# Sequence changes in a minibinder against a bacterial general stress protein

The target is a bacterial general stress protein.

Target sequence: MILVILAHPNFDKSVANSTIINELKKSNLELEIRDIHSLYPDYKIDVKAEQEALLRHQTIVFQCPFYWLNIPAILKIWFEEVFEYQFAYGSKGDKLKDKNFILSSTVGAGEKEYKLVGKHHRDISEFIKNIEQTAYGSQMNYLPPTFLYSSSLKAGNLSDEVSKRAKEHAKKLITRLTEINELSKTSGEIISKVYTKN

Starting binder sequence: SSAEQEKEFFKLLRYLQKNAGDFAEYQIAAKHMLKIFRLIANMKKDGADPEEVTEAYKELLEGLRKIIKRLEKKKQ

Computed backbone of the complex, before any changes:
Amino acid sequence: MILVILAHPNFDKSVANSTIINELKKSNLELEIRDIHSLYPDYKIDVKAEQEALLRHQTIVFQCPFYWLNIPAILKIWFEEVFEYQFAYGSKGDKLKDKNFILSSTVGAGEKEYKLVGKHHRDISEFIKNIEQTAYGSQMNYLPPTFLYSSSLKAGNLSDEVSKRAKEHAKKLITRLTEINELSKTSGEIISKVYTKN
Amino acid sequence: SSAEQEKEFFKLLRYLQKNAGDFAEYQIAAKHMLKIFRLIANMKKDGADPEEVTEAYKELLEGLRKIIKRLEKKKQ
């Protein structure tokens, strides 16, 4: 089962993120979607509820826009509070060990802006090294992040075009998640048969 | 024999790891297969019934072959 942490401050008005979430919901994937802006409009995170949700899932997907070269503020707060000492790190902080970590982020700017000669002068992966390190420090499997570029309507991208590309992005994400689930199922079936025969 | 099964496991595991390349999902799957192998090897070391060990390795090899076949289809 897959946990989606959704962090968009204006989700209902979002073309890209709402399209991606809707495609995920239409899929055959077993999902729990936690819209943390809706759950925590005052930014006060129920740490135990979030930790319990994490414990129930093997694959964690973070769905959010890329704001100021990073994740949204509420998601940063969510990490600071939920990835707690002796839960996510520390000598007893092995509760997230071997869980899969996937960032799925929508980026207003075009991909070309994240090249040496583009506006941001480097690959987008350079801006999220802190997120990658958060997953490693929590003993999680950091899987390649995925980005939907040119998602800003303010920048002149057409809503229908963004929606179309968001559906394609979601289909790729669904295919990856389905494959992860099938590989995990194979491992689980072997373990079950080994313990049942013993 | 379980010794033959162990040799086959490492042959297939090395093949999976090499052919998985940058497909992170398959490298994680290889890591899990190795963990299960170690579980079965410890059962053998701790004196489990040889038939139970042989059956456990048979299940592991079948699962590993399924993963490899899935990877080969993905790369086509």

All structures described here, and every gain, loss or lack of change in binding, are computed estimates rather than measurements.

(1) Changing the binder's M to L at position 33, in helix 2, leaves predicted binding essentially unchanged. Methionine rests against target S187 and I190, whereas the shorter, branched leucine only grazes them. Close packing here seems to matter little when the side chain stays nonpolar. The starting design is kept.

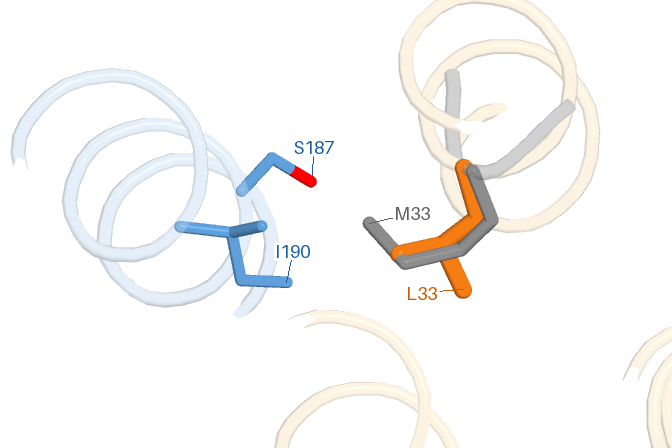
M to L at binder position 33, with the old side chain in gray, the new one in orange and target S187 and I190 in blue. Only one of the repeated predictions is pictured each time, with dashes for its possible hydrogen bonds; the text goes by what most predictions agree on, which may be fewer bonds.

(2) With I to N at position 28, in helix 2, the variant is a much poorer predicted binder. Isoleucine lies against target N141 and L143; asparagine gives up that packing for a hydrogen bond to N141. An amide must shed water to enter an interface, and the new bond probably does not repay both this cost and the lost nonpolar contact.

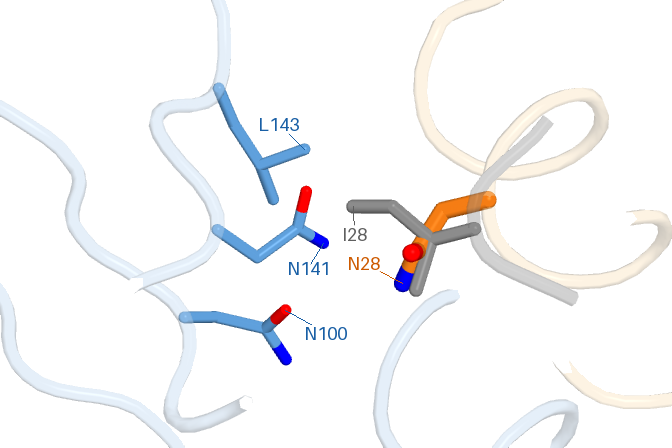
I to N at binder position 28, with target N100, N141 and L143.

(3) Two changes together, E to I at position 25 in helix 2 and A to T at position 56 in helix 3, greatly reduce predicted binding. Beforehand, binder E25 touches target L183 and sits near the similarly charged E179, while binder A56 touches target V194. The variant cannot be placed reliably on the target, so no new contacts explain the loss, and neither change can be singled out.

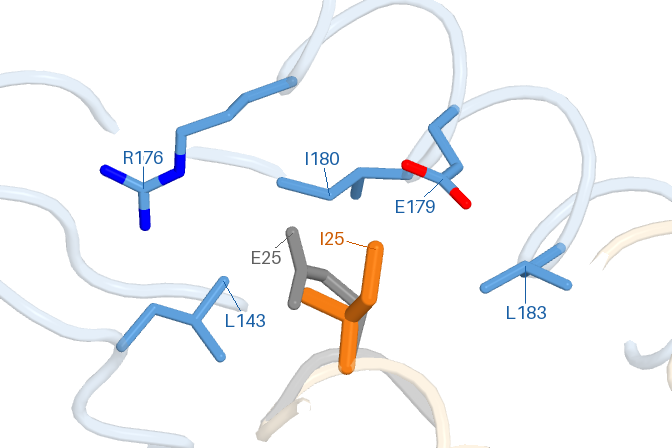
E to I at binder position 25, with target L143, R176, E179, I180 and L183.

(4) Predicted binding is sharply reduced by A to E at position 29, in helix 2. Glutamate keeps alanine's contact with target L183 and adds a hydrogen bond to target S187, but the salt bridge between binder K31 and target D98 disappears. A larger, charged group beside a leucine is probably costly to bury, and it may also shift the helix.

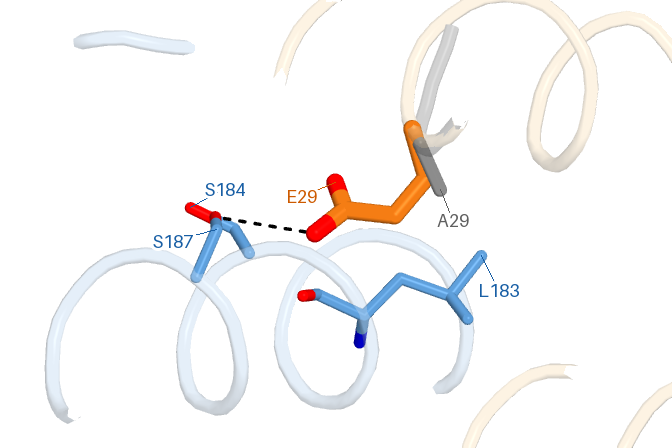
A to E at binder position 29, with target L183, S184 and S187.

(5) The change of E to L at position 52, in helix 3, makes no appreciable difference to predicted binding. Glutamate only brushes target K197, and leucine instead lies against N198, the target's last residue. Contact with a polar chain end plausibly offers leucine little, and the starting sequence remains the best design so far.

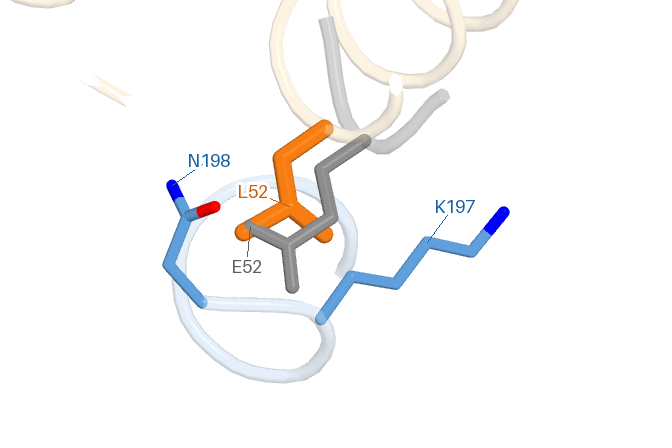
E to L at binder position 52, with target K197 and N198.

(6) The variant with I to Q at position 28 is a poorer predicted binder. Glutamine both hydrogen-bonds to target N141 and packs against it, but isoleucine's contact with target L143 is lost, as is the salt bridge from binder K31 to target D98. The retained packing may explain why the penalty is smaller than with asparagine. Both amides fare worse than isoleucine, which suggests a preference for a nonpolar side chain.

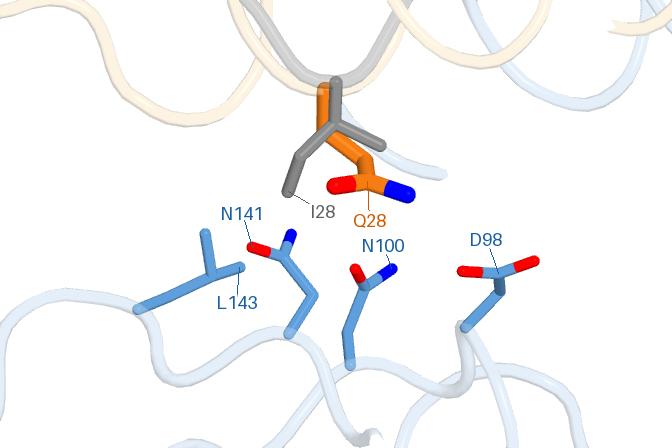
I to Q at binder position 28, with target D98, N100, N141 and L143.

(7) Predicted binding is improved by E to Y at position 55, in helix 3. A salt bridge with target K197 gives way to packing against target N198. The broad ring may cover the target's C-terminal end more usefully than an exposed charge pair does. Binder E25 also ceases to sit close to target E179, but the same happens in variants 1, 2, 5 and 6 without a gain. This variant becomes the best design so far.

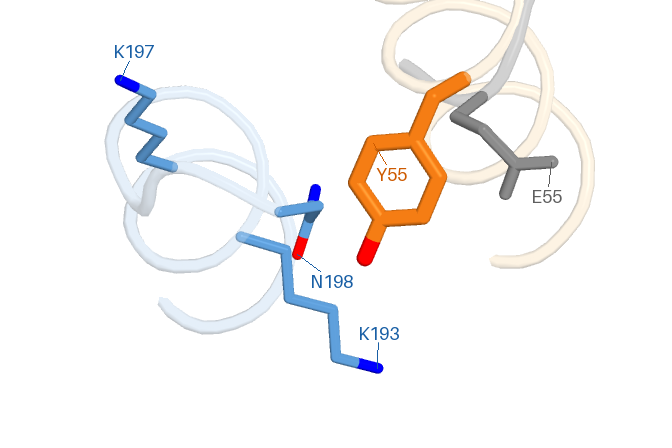
E to Y at binder position 55, with target K193, K197 and N198.

(8) Combining Y to G at position 26 with A to V at position 29, both in helix 2, gives a far poorer predicted binder. In the best design so far, binder Y26 hydrogen-bonds to target E179 and lies against E179 and L183, and binder A29 also meets L183. No dependable arrangement emerges for the variant. Glycine removes the ring and tends to destabilize helices, while valine may crowd a tight site, but these effects cannot be separated.

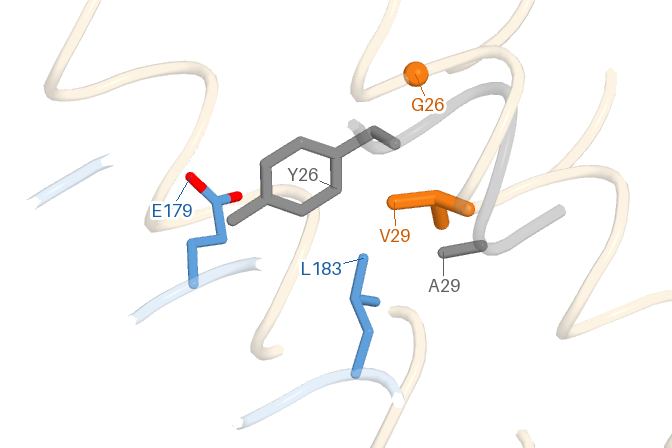
Y to G at binder position 26 and A to V at position 29, with target E179 and L183.

(9) Changing M to Y at position 43, in helix 2, strongly reduces predicted binding. Methionine sits against target V194, whereas tyrosine makes only glancing contact with target Y195 and N198. Binder L39 also loses its contact with target Y195, and binder K66 its salt bridge with target E189. The rigid ring probably fails to fit where the flexible methionine does, disturbing the wider interface.

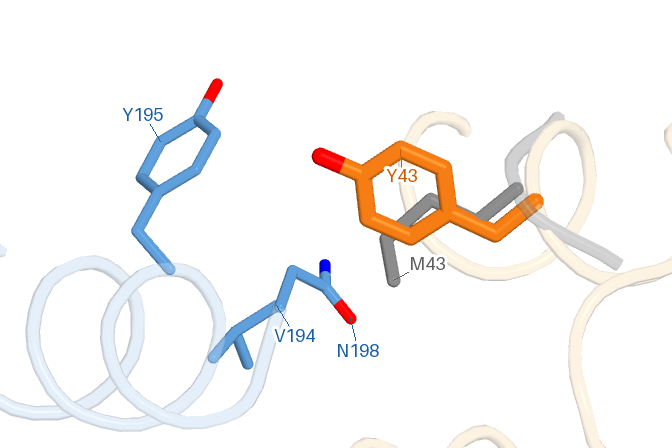
M to Y at binder position 43, with target V194, Y195 and N198.

(10) With I to F at position 40, in helix 2, the variant is a better predicted binder. Isoleucine has no consistent contact with the target, but phenylalanine reaches I190, I191 and V194, a nonpolar patch on a target helix. Binder Y55 and E59 also gain contact with V194, while binder M43 loses it. The larger ring appears to span a gap and bury hydrophobic surface. F40 is carried forward with Y55.

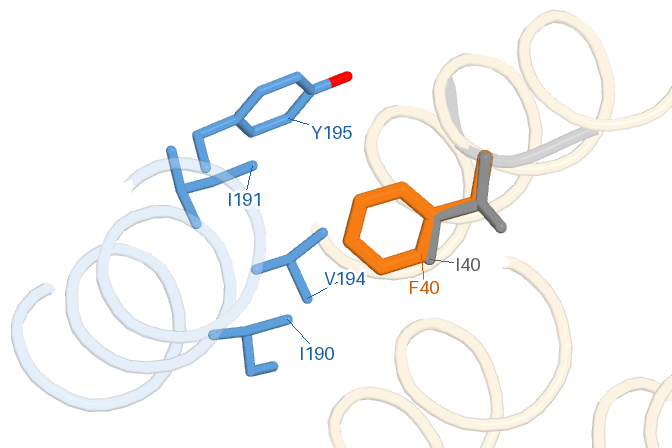
I to F at binder position 40, with target I190, I191, V194 and Y195.

(11) Predicted binding is reduced by A to N at position 56. Asparagine touches target V194 as alanine does, but binder L39 no longer meets target Y195. A larger, polar side chain is likely a poor partner for valine and may push the neighboring surfaces apart. Alanine is retained.

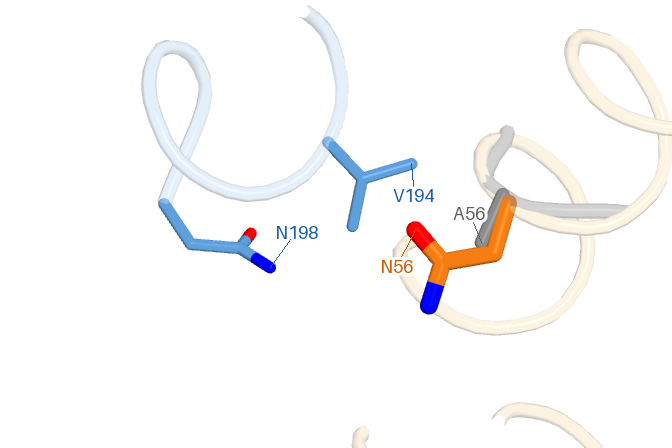
A to N at binder position 56, with target V194 and N198.

(12) After the change of I to V at position 67, in helix 3, predicted binding is about the same. Valine, one carbon smaller, preserves the contacts with target L183 and T186, although binder M33 loses touch with target S187. Either branched nonpolar residue seems adequate here, and the best design so far keeps isoleucine.

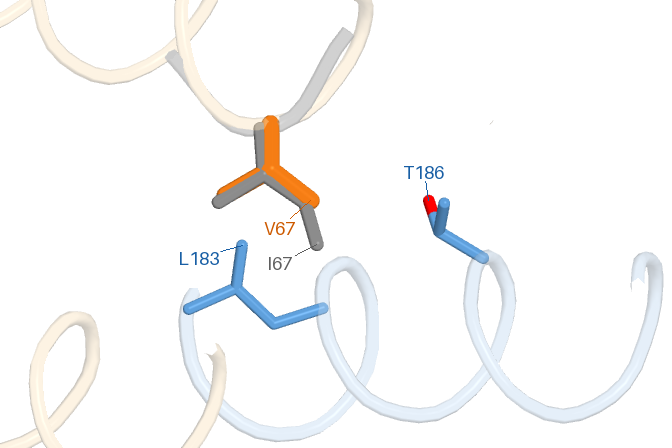
I to V at binder position 67, with target L183 and T186.

(13) The variant with L to Y at position 60, in helix 3, is a much poorer predicted binder. Leucine only just reaches target I190, and the modelled complex with tyrosine is too uncertain for contacts to explain the result. The bulkier ring might disrupt the interface or the packing between the binder's own helices.

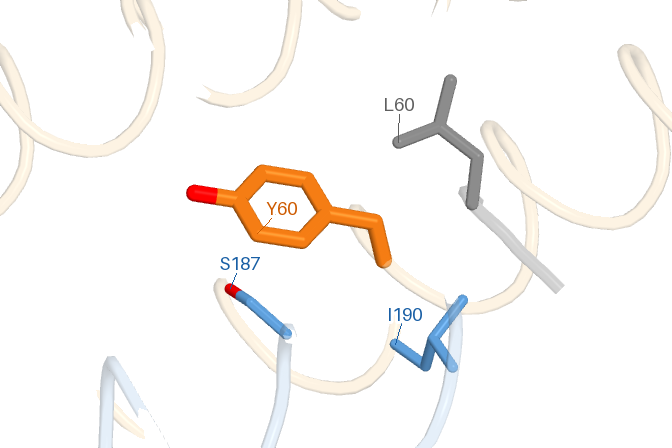
L to Y at binder position 60, with target S187 and I190.

(14) Together, Y to E at position 55 and R to M at position 70, both in helix 3, leave predicted binding effectively unchanged. The restored glutamate lacks tyrosine's contact with target V194 and finds no stable partner. Methionine keeps arginine's contact with target E182 and adds L183, while binder K66 gains a salt bridge with E182. Given variant 7, a loss at position 55 may offset a gain at position 70. The pair is not adopted.

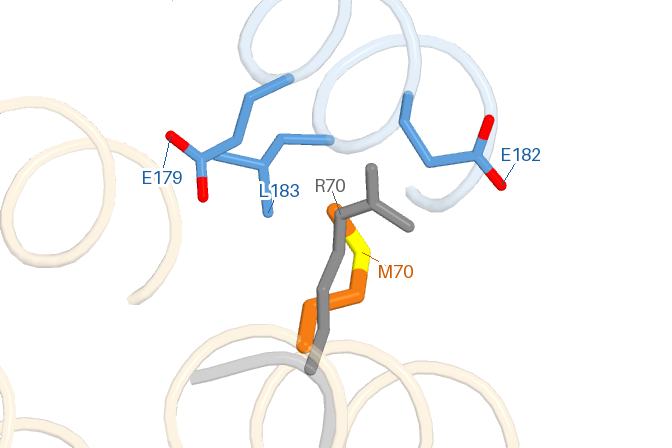
R to M at binder position 70, with target E179, E182 and L183.

(15) Pairing I to V at position 28 with R to M at position 70 improves predicted binding. Valine stays against target N141 but no longer reaches L143, and methionine again adds target L183 to the contact with E182. Extra nonpolar packing on L183 is a plausible cause that agrees with variant 14, although neither change is tested alone. The result also suggests that the amides at position 28 suffer from more than the loss of L143. Both changes are kept.

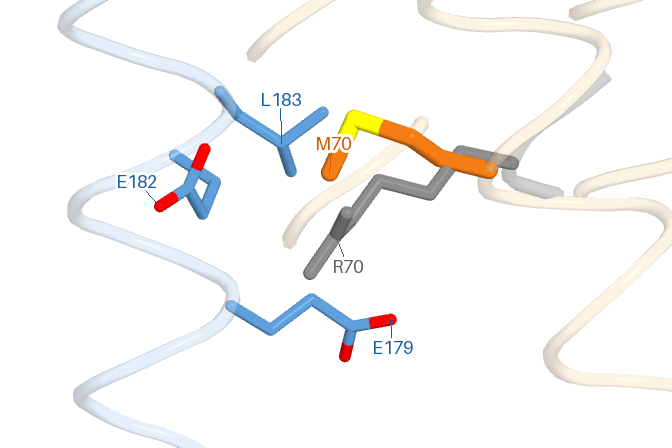
R to M at binder position 70, shown beside target E179, E182 and L183.

Variant 15 is the best design overall and a far better predicted binder than the start, with a confidently modelled interface. It carries I to V at position 28, I to F at position 40, E to Y at position 55 and R to M at position 70.

Final binder sequence: SSAEQEKEFFKLLRYLQKNAGDFAEYQVAAKHMLKIFRLFANMKKDGADPEEVTYAYKELLEGLRKIIKMLEKKKQ

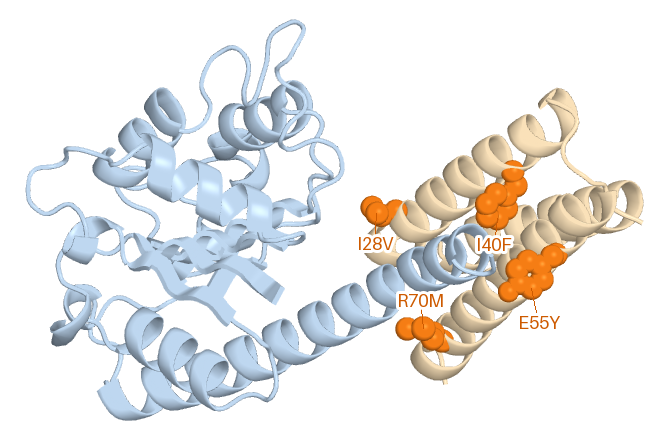
The final complex, with the target in pale blue, the binder in pale orange and the side chains that differ from the start as orange spheres.

The predictions favor a binder whose helices 2 and 3 cover the target's hydrophobic helical surface at L183, I190, I191, V194 and Y195. The clearest gains come from aromatic residues at binder positions 40 and 55. In the final model, F40 lies against target I190, V194 and Y195, and Y55 against target V194 and K197, with binder M33, I36, L39 and A56 completing this region. Target L183 is surrounded by binder Y26, A29, I67 and M70. Alanine is favored at positions 29 and 56 and a branched nonpolar residue at 28, while leucine at 33 and valine at 67 are tolerated.

Charged binder residues border this surface: K31 and K35 pair with target D98, E25 with target R176, K74 with target E179, K66 with target E189, and E59 with target K193. Their individual contributions are not isolated.

The predictions disfavor larger polar residues at binder positions 29 and 56, amides at 28, and tyrosine at 43 or 60. The paired changes at 25 and 56 and at 26 and 29 are also strongly disfavored. In these models, a new hydrogen bond does not compensate for placing a polar group at a nonpolar contact, and an added ring helps only where it can settle against the target.